User: What surface does this minibinder cover on its target, a DUF6968 domain-containing protein from Hyphomicrobiales?

Target: MIIAERELDYVSQSGKTIPVPVRLYAPEGSGKHWSCRFTIAWPDEVEKSTTYGVDQFQAIILTLQMIGSRLYLSDHHQSGNLYFELPGSGYGFPVPKIMRDVLIGDDKRFDGEG

Starting binder: MAKKLTEKELRELIKKEVKEIIEKAKKEGTEDKVPKLIKKLFKKYKGYAEEEDIKVLVQMEAEALPLDLDVIPEALASV

Backbone model:
């Protein structure tokens, strides 16, 4: 079950803007073993991953950090052609504290500076 | 311990150690040892990196070097 979705934009080499949906799924599990799935629908492939936590909240927050990490480390971001709303503004996803040096725009202002 | 690592240097060091643990376990068929080795890694970096940061880094390296799925959840649950 999808519980949240955000559509990013990617500008291809031809100059065409292609939507890149990012989807967060409801955590599944019991006790102290929870999993949370996400997908990033890149123009050429769908990235799928599962993140784990000791409760529903930890599974979700670590999954959001995985999404942020995957976006910032992607070739799509590195090329400068991936954006949410405005180029260079960041994506509105957190990263682990130890990765905050990768952040740009509003992500840097809200999460990267402290 | 006298020298202070930057966050980037610390991140890369942790990722390297996780990668080595996973690669050795896969090569030797000793995936059952990964949870204990990951627990030792959390203890090693206590005070230098947040537990949740290390969890994300472990997950990232595990996905780059696929293992049997149950080993990684077990390792992360043990911390």
């Amino acid at each position: 079950m999808i519980i949240a979705e955000r559509e990013l934009d990617y500008v291809s080499q031809s100059g065409k803007t292609i939507p890149v949906p990012v989807r967060l799924y409801a955590p599944e599990g019991s006790g102290k073993h929870w999993s949370c799935r996400f997908t990033i629908a890149w123009p050429d492939e769908v990235e799928k991953s599962t993140t784990y936590g000791v409760d529903q909240f930890q599974a979700i927050i670590l999954t959001l950090q995985m999404i942020g990490s995957r976006l910032y480390l992607s070739d799509h971001h590195q090329s400068g052609n991936l954006y949410f709303e405005l180029p260079g503004s960041g994506y509105g996803f957190p990263v682990p504290k130890i990765m905050r040096d990768v952040l740009i725009g509003d992500d840097k202002r809200f999460d990267g500076e402290g | 311990m006298a020298k202070k690592l930057t966050e980037k240097e610390l991140r890369e060091l942790i990722k390297k150690e996780v990668k080595e643990i996973i690669e050795k376990a896969k090569k030797e068929g000793t995936e059952d040892k990964v949870p204990k080795l990951i627990k030792k890694l959390f203890k090693k970096y206590k005070g230098y990196a947040e537990e949740e940061d290390i969890k994300v880094l472990v997950q990232m390296e595990a996905e780059a070097l696929p293992l049997d799925l149950d080993v990684i959840p077990e390792a992360l649950a043990s911390v």

Model: It covers a strand around Tyr52, a helix bearing Leu62 and Met66, and the stretch from Pro96 to Asp101. All structures and outcomes here are computed, not measured. Each trial is compared with the best design so far, and only improvements are kept.

User: In binder helix 3, Lys55 hydrogen-bonds to target Gln58 and touches Leu62, while Gln59 bonds to Thr50's backbone and touches Thr51, Tyr52 and Met66. Does K55T/Q59N lose or gain affinity?

Model: It loses predicted affinity. Both hydrogen bonds go, as does Asn59's contact with target Tyr52. The shorter side chains probably cannot reach.

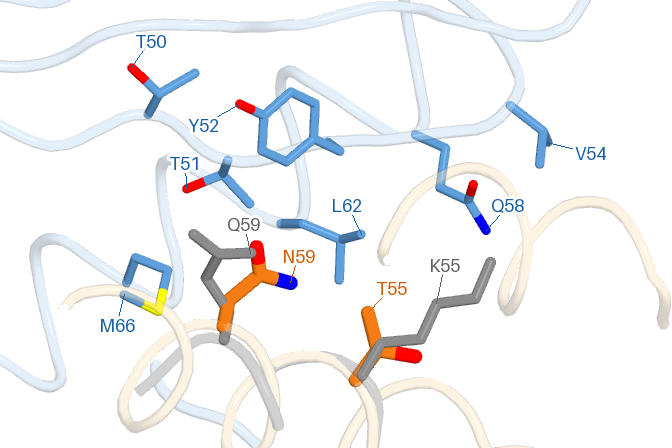
K55T/Q59N near target Thr50, Tyr52 and Gln58, with old side chains gray, new ones orange and target residues blue. In every panel, a dashed line is a polar contact in that particular model; a bond that most other predictions lack is treated as absent in the text.

User: Binder Asp53, in helix 3, lies against target Pro96 and bonds to the backbone of Lys97 and Ile98. Pro73, in helix 4, touches target Tyr52. Is D53I/P73Q better or worse?

Model: Far worse, by prediction, with no reliable placement on the target. Isoleucine cannot accept those backbone hydrogen bonds, though either swap could be responsible.

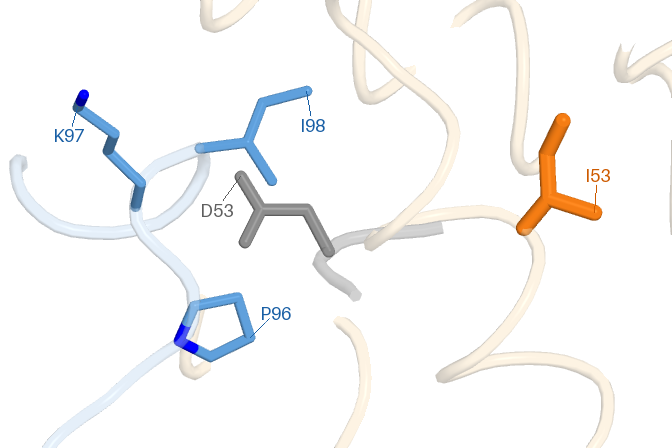
D53I, overlaid on the earlier pose, beside target Pro96, Lys97 and Ile98.

User: Leu57, in binder helix 3, grazes target Ile98. Does L57F hurt binding?

Model: Yes, predicted binding suffers. The ring reaches target Ile98 and Met99, but binder Val56 loses Leu62, suggesting that the bulk shifts the helix.

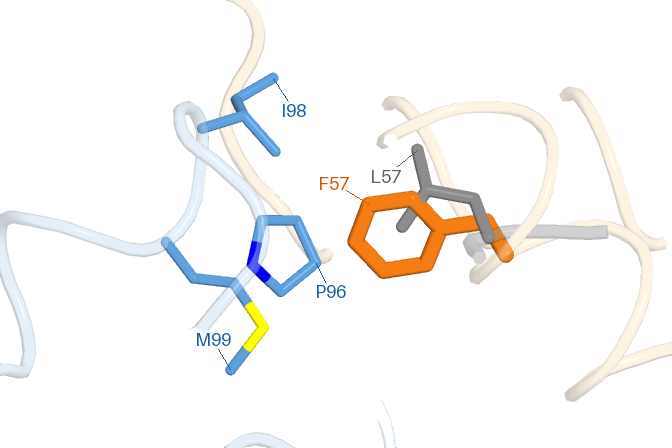
L57F beside target Ile98 and Met99.

User: Met60, in binder helix 3, rests on target Met66 and Ser69, and Pro73 on Tyr52. Does M60D/P73E bind less or more avidly?

Model: Far less avidly, the prediction says, and the pose is uncertain. Putting charges at two nonpolar contacts is probably costly.

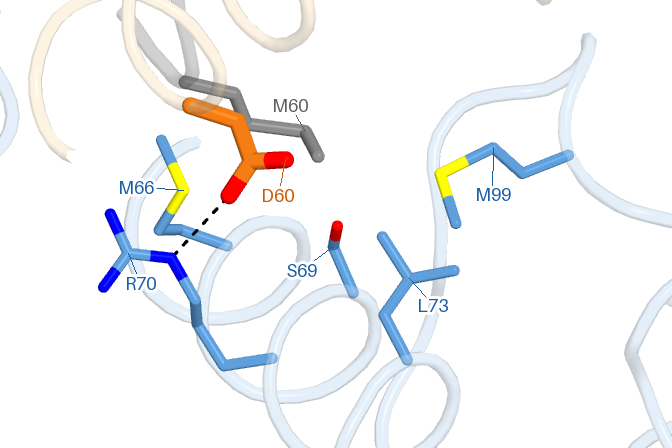
M60D near target Met66, Ser69 and Arg70.

User: In binder helix 3, Glu52 touches target Leu62, and Val56 sits against Leu62, Met66 and Pro96. Is binding preserved with E52Q/V56D?

Model: No, predicted binding falls sharply, leaving no dependable pose. Burying aspartate in that hydrophobic patch is the likelier cause, though it is not tested alone.

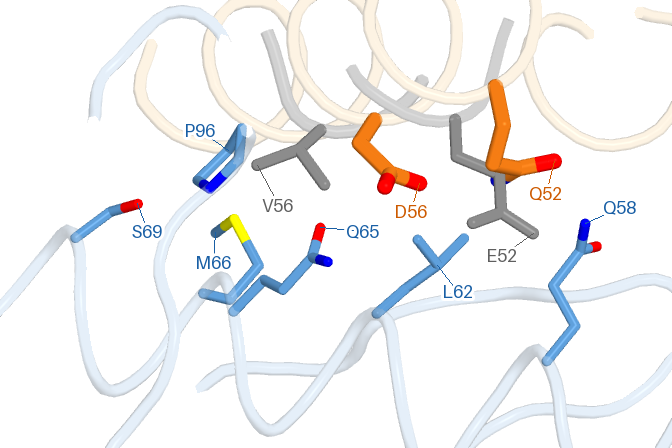
E52Q/V56D, overlaid on the earlier pose, near target Leu62, Met66 and Pro96.

User: Leu65, in a binder loop, has no lasting target contact. Does L65N lose or gain affinity?

Model: It gains predicted affinity and becomes the best design so far. Asn65 makes no lasting contact either, so the interface doesn't explain the gain.

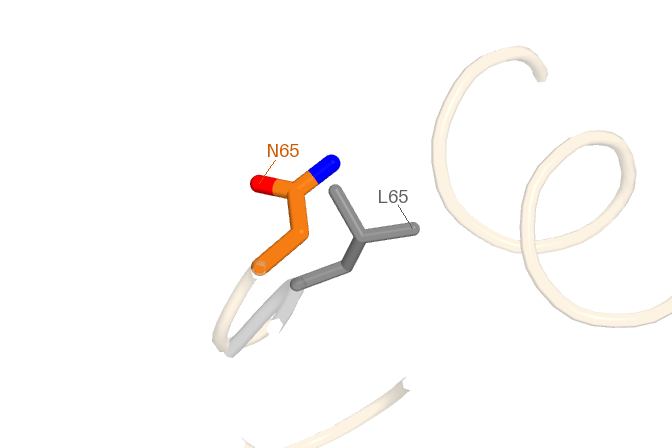
L65N, with no target residue close enough to draw.

User: Glu50, in a binder loop, forms a salt bridge with target Lys97. Is E50Y better or worse?

Model: Neither: predicted binding is about equal, so Glu50 stays. Tyrosine lies against Lys97, perhaps making up for the lost charge pair.

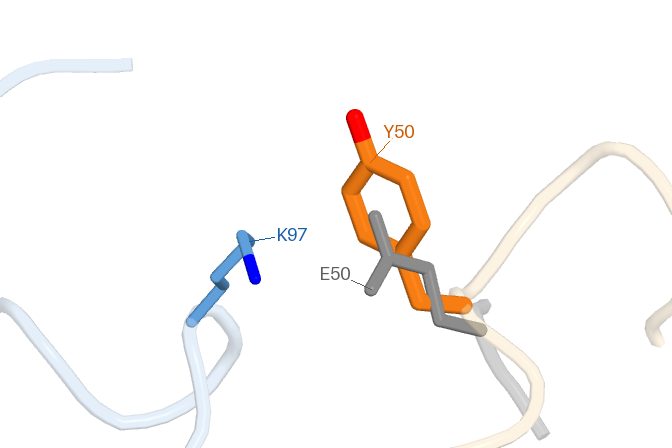
E50Y beside target Lys97.

User: Binder Asp53 holds the backbone of target Lys97 and Ile98, and Leu57 now rests on Ile98. Does D53Y/L57F hurt binding?

Model: Yes, severely in the prediction, with no trustworthy pose. Two rings may crowd this spot while giving up aspartate's hydrogen bonds.

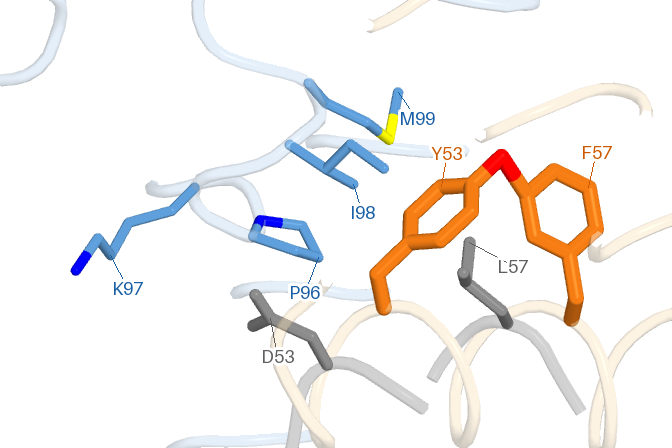
D53Y/L57F near target Pro96 through Met99.

User: In binder helix 1, Glu7 pairs with target Arg100 and Arg11 with Asp101. Both touch Ile98, and Arg11 also bonds to its backbone and touches Met99. Does E7R/R11K bind less or more avidly?

Model: Far less avidly, as modelled. Both still touch target Ile98, and Arg7 bonds to Gly114's backbone, but both salt bridges and the bond to Ile98 vanish. Charge reversal and lysine's shorter reach may both contribute.

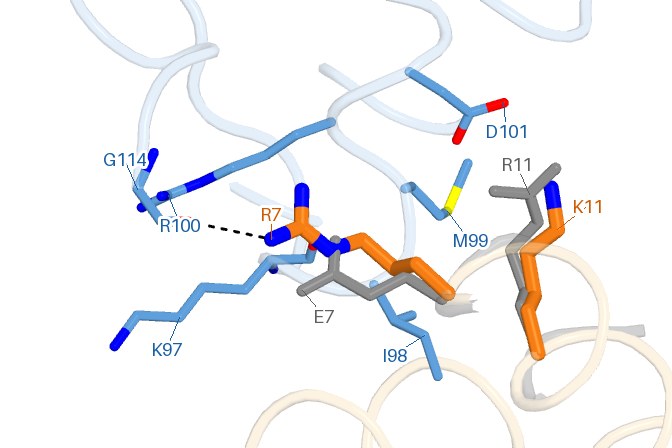
E7R/R11K near target Ile98, Arg100, Asp101 and Gly114.

User: Binder Glu52 leans on target Leu62. Is binding preserved with E52A?

Model: No, predicted binding is reduced. Alanine hardly reaches Leu62, suggesting that glutamate's carbon chain provides useful packing.

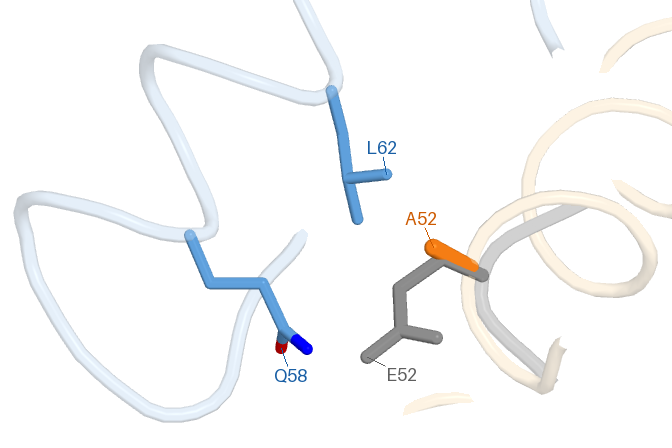
E52A near target Gln58 and Leu62.

User: Binder Glu7 pairs with target Arg100, and Asp53 bonds to the backbone of Lys97 and Ile98. Does E7D/D53N lose or gain affinity?

Model: It loses much of its predicted affinity. Asp7 touches target Ile98 but misses Arg100, and Asn53 keeps only the bond to Lys97. Exact length and charge seem to matter, although the two effects cannot be separated.

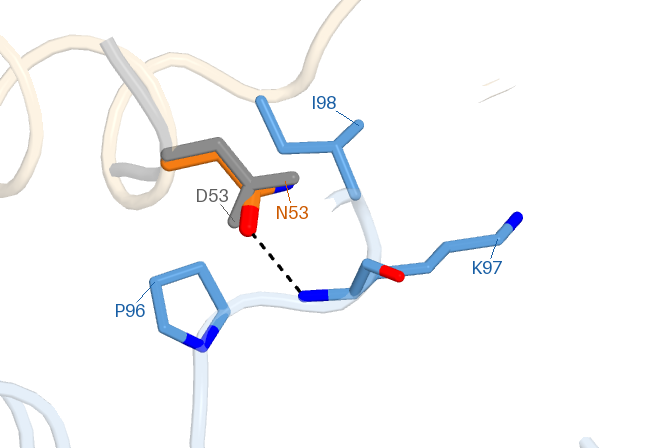
D53N beside target Pro96, Lys97 and Ile98.

User: Binder Lys55 now touches just target Leu62, and Ala77, in helix 4, touches His33. Is K55M/A77Y better or worse?

Model: Predicted binding is better, making this the best design so far. Met55 packs against target Gln58 and Leu62. Tyr77 spreads over His33, Trp34, Tyr52 and Gly53 and hydrogen-bonds to Trp34's backbone. The wider coverage probably helps, but the credit may belong to either swap or both.

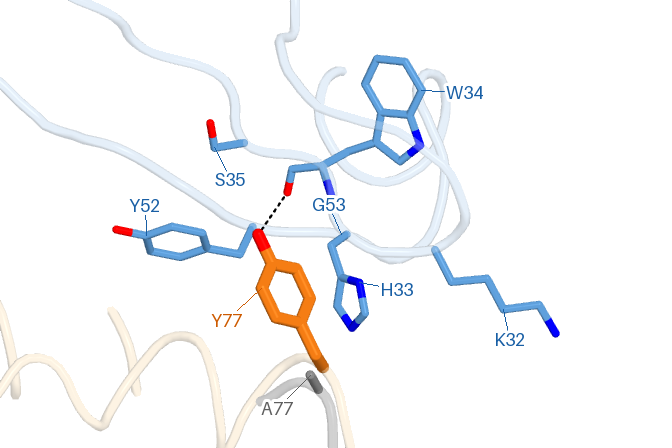
A77Y near target His33, Trp34, Tyr52 and Gly53.

User: Binder Met60 touches target Met66, Ser69 and Met99, and Pro73 touches Tyr52. Does M60S/P73W hurt binding?

Model: Yes, predicted binding drops greatly, and no pose is convincing. Serine may leave a hollow, and tryptophan may not fit proline's place.

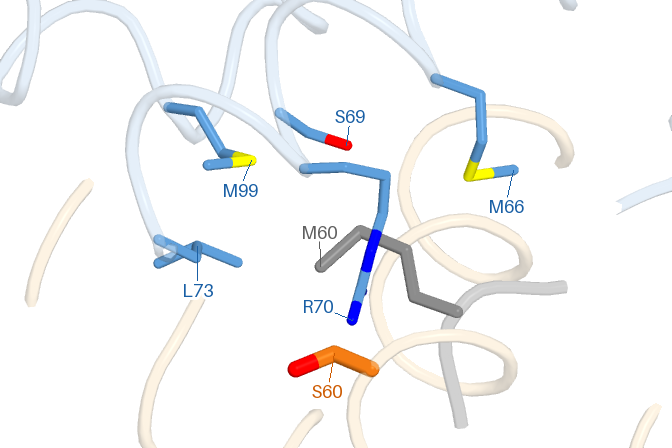
M60S near target Met66, Ser69 and Met99.

User: Binder Val56 sits on target Leu62, Met66 and Pro96. Glu63, also in helix 3, bonds to Ser49 and pairs with Arg70. Does V56D/E63G bind less or more avidly?

Model: Far less avidly, by prediction, without a reliable pose. Aspartate again faces a hydrophobic patch, while glycine removes the polar side chain and may loosen the helix.

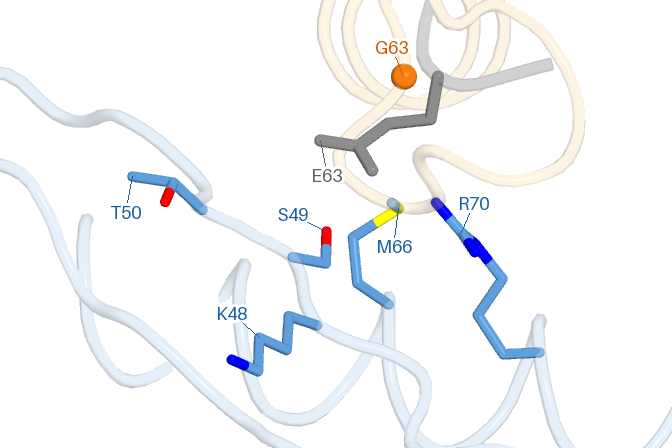
E63G, overlaid on the earlier pose, near target Ser49 and Arg70.

User: In the current design, binder Leu57 only brushes target Ile98. Is binding preserved with L57F here?

Model: No, predicted binding is greatly reduced. The ring again reaches target Ile98 and Met99, but binder Met55 and Val56 lose Leu62, and Asp53 loses its bond to Ile98. Binder Glu7 also nears the like charge of target Asp101. The ring seems to displace more than it adds.

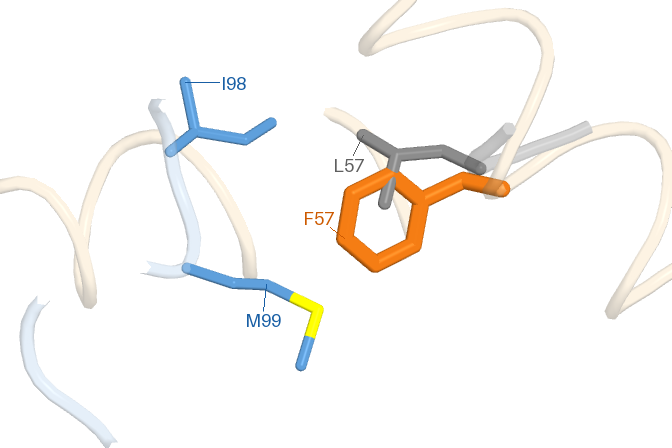
L57F next to target Ile98 and Met99.

User: Binder Glu50 pairs with target Lys97, and Pro73 rests on Tyr52. Does E50A/P73A lose or gain affinity?

Model: It loses predicted affinity. Ala73 still touches target Tyr52, but Ala50 has no stable contact. Unlike the earlier tyrosine, it offers Lys97 nothing in return, which may explain part of the loss.

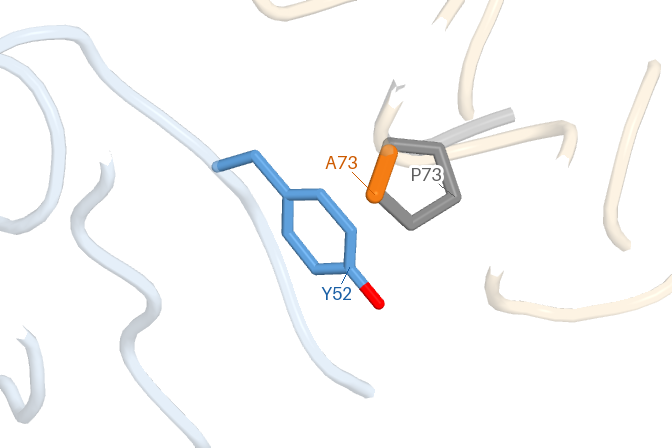
P73A beside target Tyr52.

User: Binder Leu10, in helix 1, currently has no persistent target contact, and Leu76, in helix 4, touches Tyr52. Is L10V/L76I better or worse?

Model: Better in the prediction, so it becomes the best design so far. Val10 stays off the target and Ile76 still touches Tyr52. Binder Ala49 gains target Ile98, while binder Gln59 moves its backbone bond from Thr50 to Tyr52, gaining Thr51 and leaving Met66. The binder may sit a little differently, but neither swap clearly explains the gain.

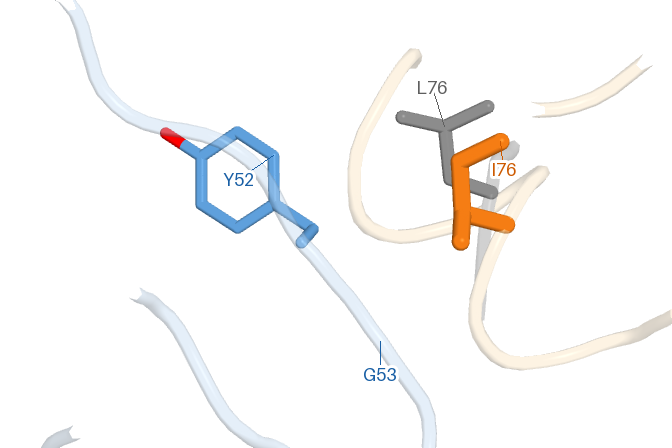
L76I beside target Tyr52 and Gly53.

User: Binder Met60 rests on target Met66 and Ser69, and Glu63 now simply touches Ser49. Does M60K/E63P hurt binding?

Model: Yes, the predicted loss is large, with no credible pose. Lysine brings charge to a nonpolar contact, and proline may distort helix 3.

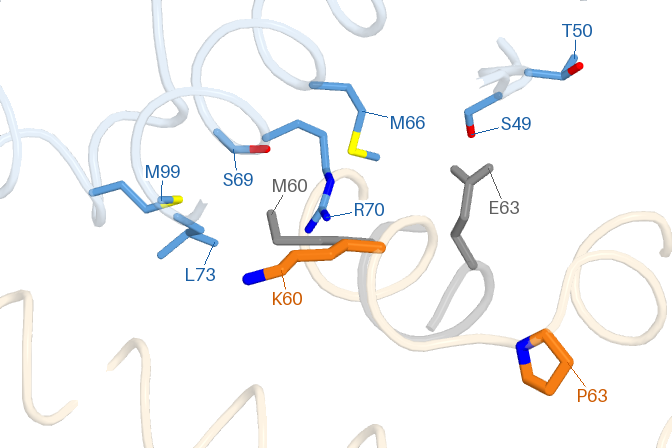
M60K/E63P near target Ser49, Met66 and Arg70.

User: Ala49, in a binder loop, touches target Ile98, and Met55 covers Gln58 and Leu62. Does A49L/M55A bind less or more avidly?

Model: Far less avidly, as computed. Leu49 still touches target Ile98, but Ala55 scarcely reaches Leu62, and binder Asp53 loses its bond to Ile98. Crowding at one site and lost packing at the other could both contribute.

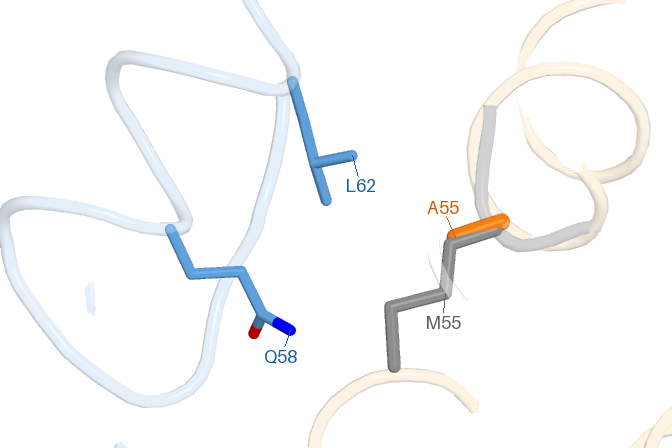
M55A near target Gln58 and Leu62.

User: Which design is best overall?

Model: The one carrying L10V/K55M/L65N/L76I/A77Y. It has a confidently modelled interface and is predicted to bind far better than the start.

Final binder: MAKKLTEKEVRELIKKEVKEIIEKAKKEGTEDKVPKLIKKLFKKYKGYAEEEDIMVLVQMEAEANPLDLDVIPEAIYSV

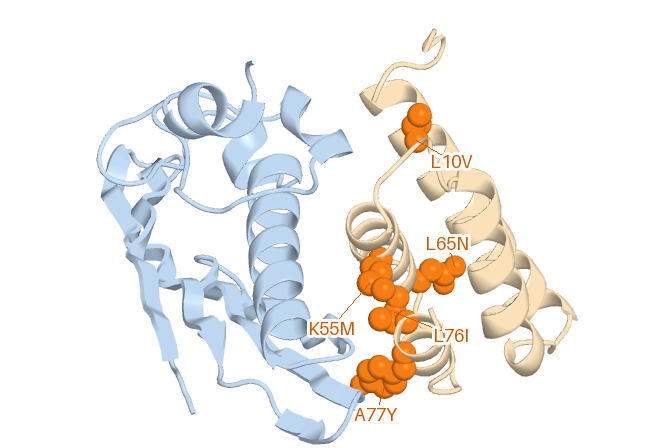
The final complex, with the target pale blue, the binder pale orange and side chains that differ from the start as orange spheres.

User: What does this target want from a binder?

Model: Around target Lys97 to Asp101, the predictions favor precise polar partners: binder Asp53 for the backbone, and Glu7 and Arg11 for the charges. Over the target's Leu62 and Met66 helix, they favor nonpolar binder Met55, Val56 and Met60, with Glu52's long side chain alongside. Along the target's strands, they favor binder Gln59 for a backbone bond, Pro73 and Ile76 against Tyr52, and Tyr77 reaching Trp34. Away from the target, the best design carries Val10 and Asn65, with no clear structural reason.

The predictions argue against charge at binder positions 56 and 60, phenylalanine at 57, replacing Asp53, and shortening side chains that just reach their partners. Most swaps come in pairs, so the evidence for single positions is firmest at 52, 57 and 65, and at 50, where tyrosine does about as well as glutamate.